# Nanobody edits against an ABM domain-containing protein from Bacillota

Target sequence: MAKTAWIFSYKLRKNVTKEEFIECTQKLHDEVISKAKGFLSWEHYLQDQTWTDFVLWETEEDAKNATTVGQGKEVTEKFYACIQMQTCRALISQLVKQY

Starting nanobody, numbered sequentially rather than by an antibody scheme: AVQLQASGGGFVQPGGSLRLSCAASGFTISNFNVGWFRQAPGKEREFVSYIYKVGDYTYYEDSVKGRFTISRDNSKNTVYLQMNSLRAEDTATYYCAANRLPDSRENAYDYWGQGTQVTVSS

A model of the two together, with the target as the first chain:
Amino acid sequence: MAKTAWIFSYKLRKNVTKEEFIECTQKLHDEVISKAKGFLSWEHYLQDQTWTDFVLWETEEDAKNATTVGQGKEVTEKFYACIQMQTCRALISQLVKQY
Amino acid sequence: AVQLQASGGGFVQPGGSLRLSCAASGFTISNFNVGWFRQAPGKEREFVSYIYKVGDYTYYEDSVKGRFTISRDNSKNTVYLQMNSLRAEDTATYYCAANRLPDSRENAYDYWGQGTQVTVSS
């Protein structure tokens, strides 16, 4: 039973500020993601204009099931509306070793 | 067993229209993003269109914008590609593919459908 990460990278739409985006992710976290079974943490990293997110889950099953938890919710739609969706790159990756 | 079935291809005159279907069985299509790809003889497979499961947000390759429309009907567990104003260069085998996370690159799909042939006579 291995911890599992969503690893996303993407660029924001030009009309979206960092502050506006973080407001969107704060709401998505509080209303949806943090309540999902197995959620452990969500970290935002930024290099130049490219964001990279690590969302950690207790198990692979939890990570896969969580791909649907926000579906239909306004906070989820607003989050994706901030992003140039064609730039999204996504992985689900299992933890192999922690030192 | 999880399957995608692409269908609706055929022979059509330039300027005509076709509607392709990508029907899912063994899983719920509303939980997945869906992409369409095409491959003409002797050419690389190329991206056509993508529909995201959240908000039904859509994305199109430049050469098909304004002519093709991707849509979803969750009650029929199916995604469609409406192709209007068809041209000879649209002749290809069309494939649909589905994934859980929003990555439209060819190597990022969990499931691929069999192809359906579209032929546009010049």

All structures and binding outcomes here are computed, not measured.

## Y57M and D103L

With Y57M and D103L, binding is expected to fall far below that of the starting design. Originally, the binder's Tyr57 in CDR2 rests against target Met85, while its Asp103 in CDR3 touches target Arg89 and hydrogen-bonds to the backbone of target Ala90. The mutant cannot be placed reliably on the target, and the pair does not show which edit is responsible. The starting design remains the running best.

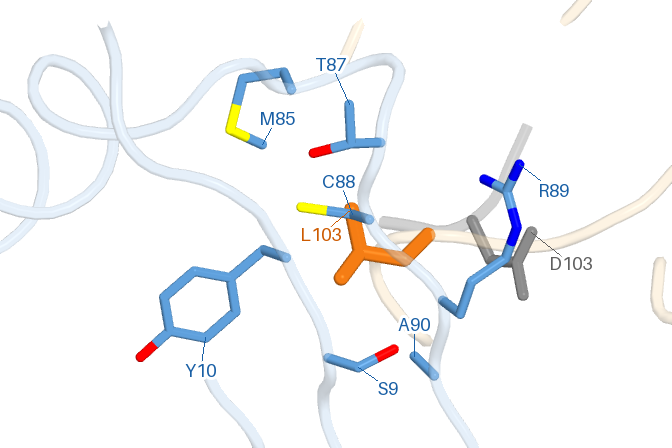
D103L overlaid on the earlier pose near target Arg89 and Ala90, with the old side chain gray, the new one orange and target residues blue. Dashes in these pictures mark polar contacts in a single prediction; some don't hold up in repeat predictions, and the text doesn't count them.

## Y57M and L101Y

Y57M with L101Y likely makes the nanobody a tighter binder than the running best. Binder Met57 lies against target Tyr80 and Ala81 instead of Met85. In CDR3, Tyr101 keeps leucine's contacts with target Phe8 and Ile92, gives up Ala90 and reaches Trp6 and Thr67. Binder Lys53 also gains packing and a hydrogen bond with target Thr67. A ring may suit the aromatic patch at target Trp6 and Phe8, though neither edit can be credited alone. Both are carried forward.

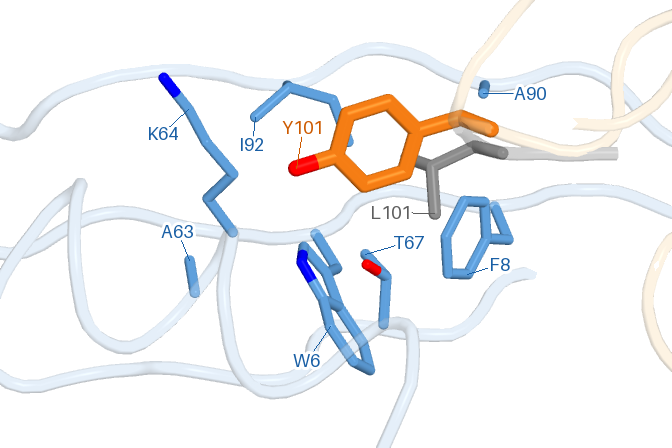
L101Y among target Trp6, Phe8, Thr67, Ala90 and Ile92.

## D103I and R105Q

The predicted effect of D103I and R105Q, judged against the running best, is a large reduction in binding. Binder Asp103 and Arg105 both touch target Arg89, with Arg105 bringing like charges close together. Glutamine could ease that repulsion, but isoleucine removes a negative charge that may help the arginines sit together. No dependable complex emerges to check this against, and both edits are dropped.

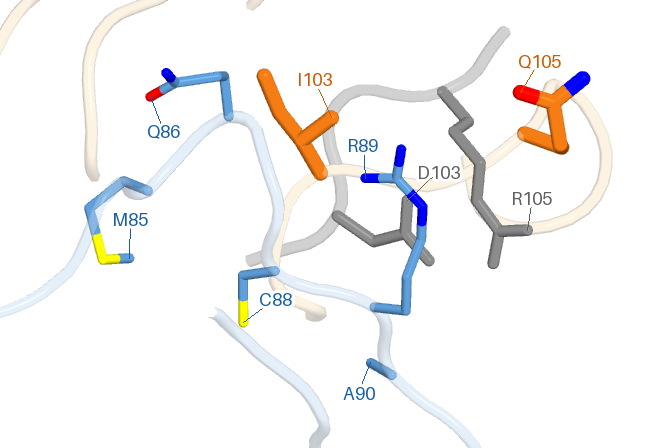
D103I and R105Q overlaid on the earlier pose, beside target Cys88, Arg89 and Ala90.

## D103V

Introducing D103V sharply lowers the binder's predicted affinity relative to the running best. The mutant has no well-defined bound position, and here the loss traces to one edit. Valine is branched and nonpolar, so it probably makes a poor substitute for an acidic side chain beside target Arg89 and the backbone of Ala90. The binder keeps Asp103.

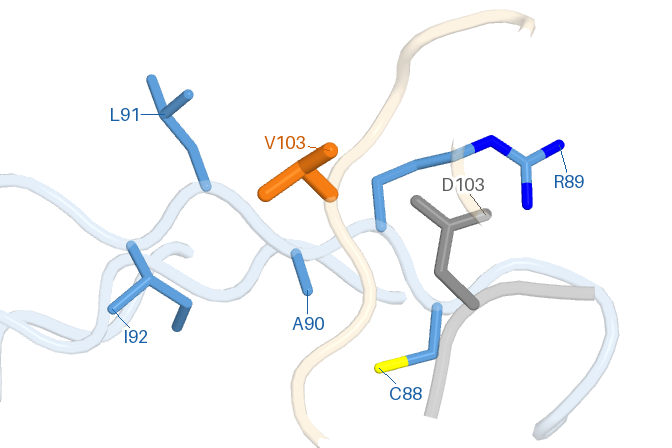
D103V overlaid on the earlier pose, along target Cys88 to Ile92.

## P102M

With P102M, binding is expected to decrease relative to the running best. Pro102 in CDR3 sits against target Phe8 and Cys88. Methionine retains target Cys88 and reaches Tyr80 and Met85, but leaves Phe8. The longer reach apparently does not repay the loss of that aromatic contact, or of the stiffness proline gives a loop. The edit is not kept.

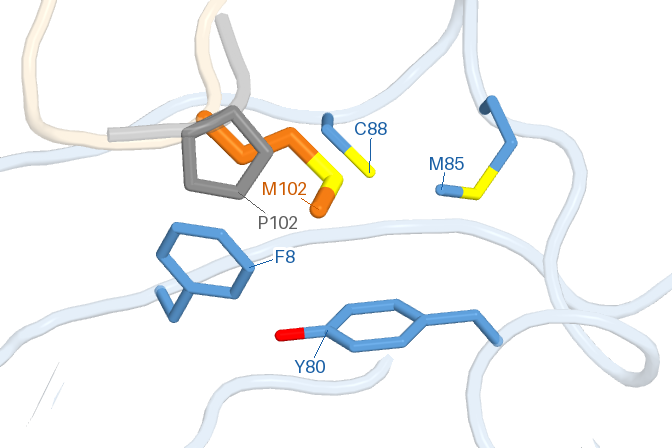
P102M with target Phe8, Tyr80, Met85 and Cys88.

## Y52N

Y52N likely makes the nanobody a looser binder than the running best. Tyr52 in CDR2 leans on target Met85 and hydrogen-bonds to the backbone of Met85 and Gln86, whereas the shorter asparagine makes no lasting contact. Binder Phe47 and Tyr50 pick up contacts in this area, but binder Ser30 loses its hydrogen bond to target Gln71, and packing on target Thr67 and Thr76 by binder Lys53 and Val54 disappears. A large side chain may help seat the whole loop, and Tyr52 stays.

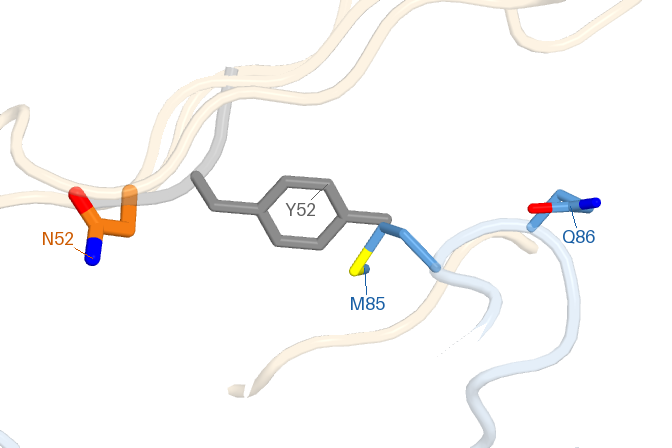
Y52N beside target Met85 and Gln86.

## P102A and R105L

The computed effect of P102A and R105L is a steep reduction in binding from the running best. Alanine removes the proline ring that meets target Phe8 and Cys88, and leucine replaces the arginine lying against target Arg89. The mutant's placement is too uncertain to describe new contacts. A more flexible CDR3 is one possible cause, but the edits cannot be separated, and neither is retained.

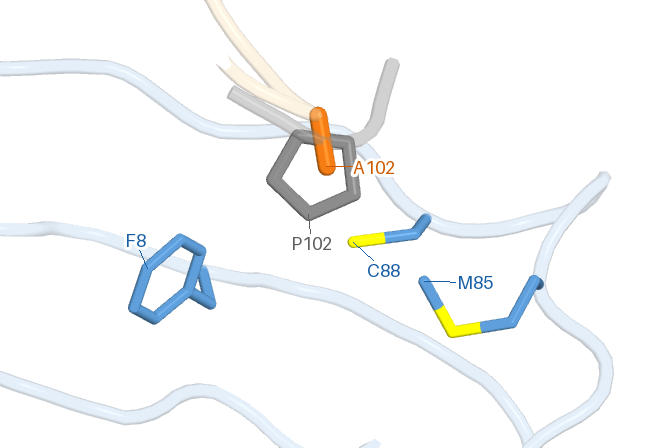
P102A with target Phe8, Met85 and Cys88.

## V54I and D103R

Introducing V54I and D103R lowers modelled affinity far below that of the running best. Val54 in CDR2 fits against Thr76, Glu77 and Tyr80 on a target helix, where isoleucine would add bulk. D103R reverses the binder's charge next to target Arg89. Repulsion is a plausible explanation, although the mutant yields no trustworthy complex and the share of V54I is unknown. Both edits are discarded.

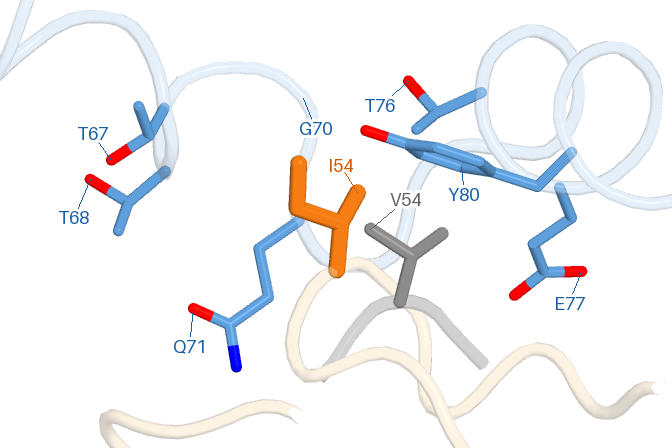
V54I near target Thr76, Glu77 and Tyr80.

## D103Y and R105D

Once D103Y and R105D are made, binding is expected to drop greatly relative to the running best. Aspartate at binder position 105 could in principle attract target Arg89, while tyrosine puts a bulky ring where Asp103 meets the target strand. No credible bound arrangement results, suggesting that an acid at 105 does not make up for this change at 103. The running best is unchanged.

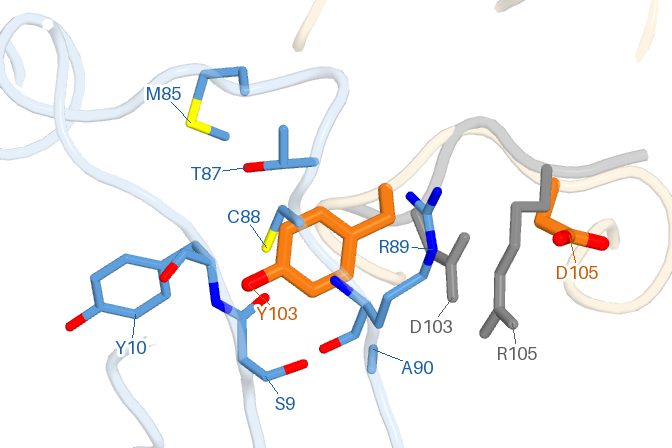
D103Y and R105D overlaid on the earlier pose, near target Cys88, Arg89 and Ala90.

## Y52W

Y52W is predicted to make the nanobody a tighter binder than the running best. Tryptophan gives up tyrosine's hydrogen bonds to the backbone of target Met85 and Gln86, yet stays against Met85 and extends to Tyr80 and Ile83. Binder Tyr59 also comes to rest on target Met85. Covering this hydrophobic patch with a broader ring seems to be worth more than the lost hydrogen bonds. Y52W is carried forward.

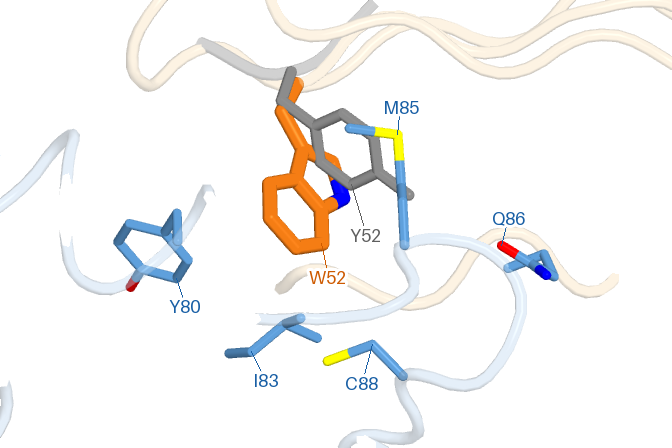
Y52W among target Tyr80, Ile83, Met85 and Gln86.

## S104M

The predicted effect of S104M on binding, judged against the running best, is an improvement. Ser104 in CDR3 only grazes target Gln86 and Cys88, whereas methionine settles against Gln86. Its longer, flexible side chain probably covers surface that serine is too short to reach. S104M joins the running best.

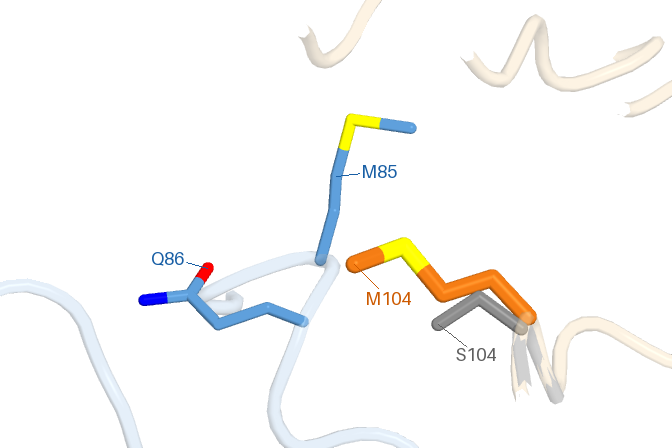
S104M beside target Met85 and Gln86.

## P102W

Introducing P102W greatly lowers computed affinity compared with the running best. Proline fits against target Phe8 and Cys88, but the tryptophan mutant finds no convincing position on the target. The large ring may crowd this spot or alter the shape of CDR3, in keeping with the milder loss seen for methionine. The binder keeps Pro102.

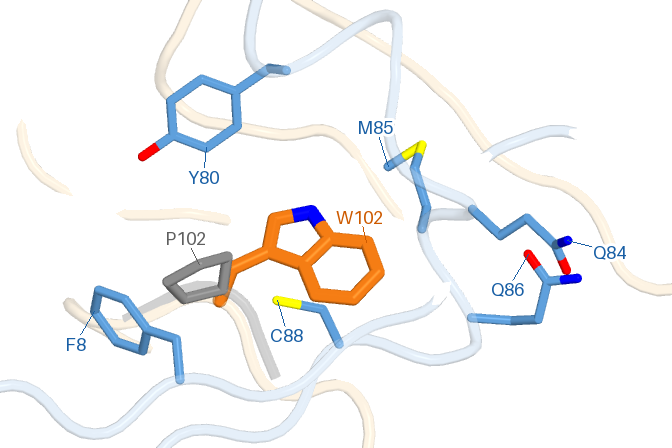
P102W overlaid on the earlier pose, among target Phe8, Tyr80, Met85 and Cys88.

## D103Q

With D103Q, binding is expected to decrease sharply relative to the running best. Glutamine nevertheless keeps the contact with target Arg89 and the hydrogen bond to the Ala90 backbone, and adds packing against Ala90. Elsewhere, binder Tyr50, Trp52 and Val54 lose touch with target Met85, Ile83 and Glu77 respectively, while binder Lys53 gains target Thr68 and binder Met104 gains target Met85. Since the local contacts survive, aspartate's charge or shorter length is probably what matters. Asp103 stays.

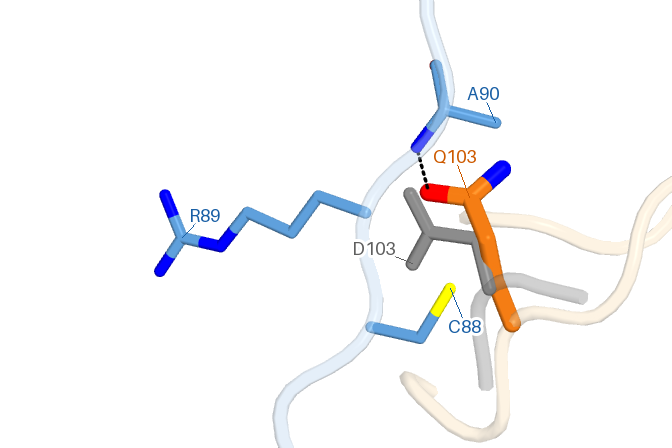
D103Q with target Cys88, Arg89 and Ala90.

## Y59L

Y59L likely loosens binding relative to the running best. At this CDR2 position, tyrosine and leucine both lie against target Met85 and Gln86, so the contacts do not explain the difference. A flat ring may simply cover this part of the target better than a branched chain. The edit is dropped.

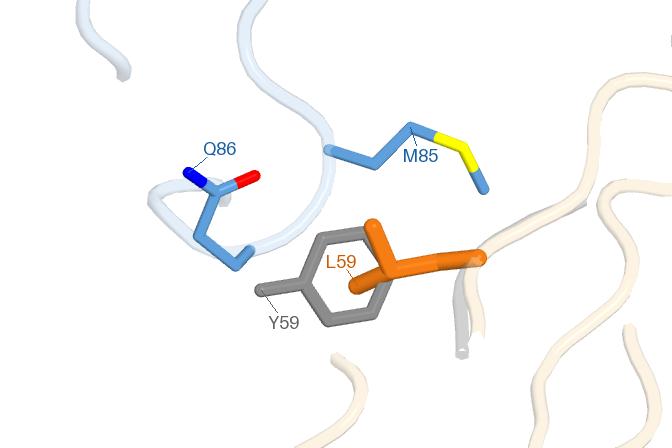
Y59L beside target Met85 and Gln86.

## W52Y and Y101F

The modelled effect of W52Y and Y101F, set against the running best, is a large reduction in binding. Binder Tyr52 regains a hydrogen bond to the backbone of target Met85 but loses Tyr80 and Ile83. Binder Phe101 keeps tyrosine's packing partners and adds target Ala90. Meanwhile, binder Tyr50 leaves target Met85, and binder Lys53 loses packing and a hydrogen bond with target Thr67. Undoing Y52W probably explains some of the loss, while the cost of removing the hydroxyl at 101 is unresolved. Neither edit is kept.

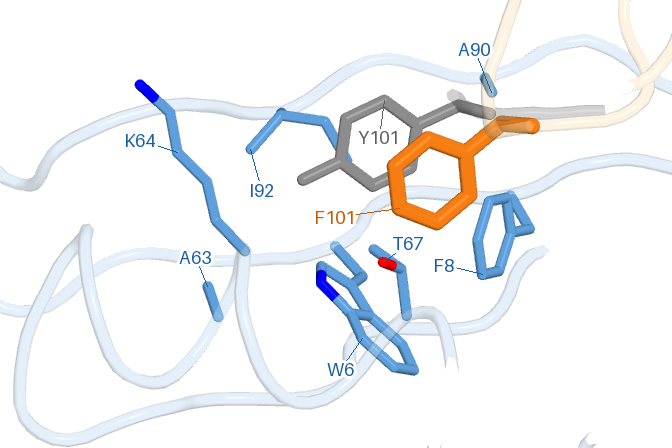
Y101F among target Trp6, Phe8, Thr67, Ala90 and Ile92.

## M57Y and M104P

Introducing M57Y and M104P keeps predicted affinity about level with the running best. Binder Tyr57 retains target Tyr80 and Ala81, and adds packing on Glu77 and a hydrogen bond to its backbone. Binder Pro104 touches target Cys88 as well as Gln86. In exchange, binder Pro102 leaves target Phe8, and binder Lys53 loses packing and a hydrogen bond with target Thr67. The gains and losses may cancel, and the running best stands.

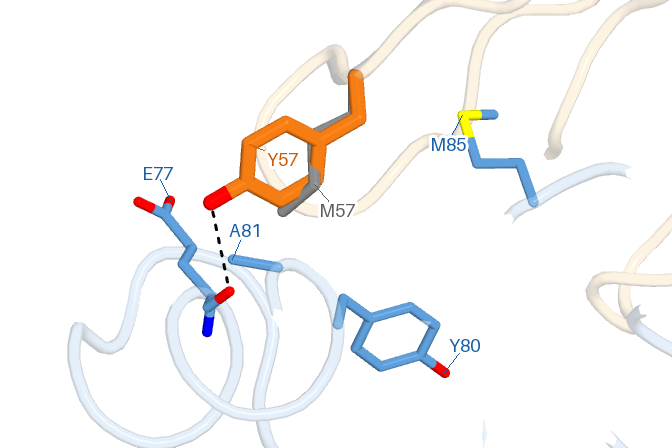
M57Y with target Glu77, Tyr80, Ala81 and Met85.

## Y52W, Y57M, L101Y and S104M together

The best design overall carries these four edits and is predicted to bind far better than the starting nanobody, with a confidently modelled interface.

Final sequence: AVQLQASGGGFVQPGGSLRLSCAASGFTISNFNVGWFRQAPGKEREFVSYIWKVGDMTYYEDSVKGRFTISRDNSKNTVYLQMNSLRAEDTATYYCAANRYPDMRENAYDYWGQGTQVTVSS

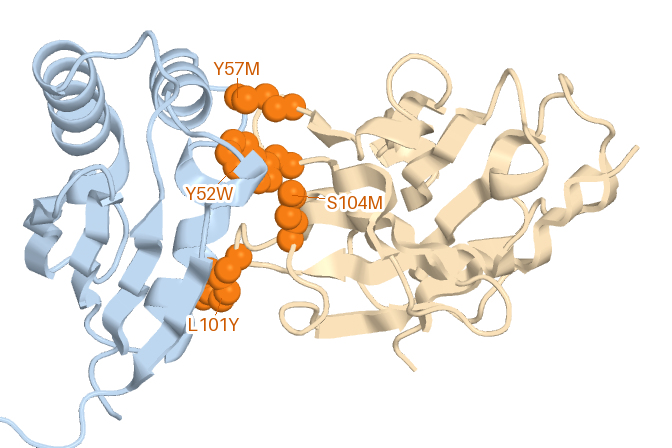
The whole final complex, with the target pale blue, the binder pale orange and the side chains from Y52W, Y57M, L101Y and S104M as orange spheres.

In the binder's CDR3, the predictions favor aspartate at 103 beside target Arg89 and Ala90, and a compact, rigid proline at 102 against target Phe8 and Cys88. Methionine is preferred to serine at 104, where it reaches target Gln86. Tyrosine at 101 appears to suit target Trp6 and Phe8, although its benefit is seen only together with Y57M.

In CDR2, they favor broad aromatic side chains: tryptophan at 52 over target Tyr80, Ile83 and Met85, and tyrosine at 59 over target Met85 and Gln86. Binder Val54 and Met57 cover the helix around target Tyr80, and tyrosine at 57 does about as well when paired with Pro104. Binder Ser30 and Lys53 supply hydrogen bonds to target Gln71 and Thr67.

The predictions argue against replacing the binder's Asp103, even with polar glutamine, against replacing its Pro102, and against smaller side chains at 52 or 59. Binder Arg105 remains near the like charge of target Arg89, but every edit there comes with a change at 102 or 103, so the value of removing that charge alone is unknown.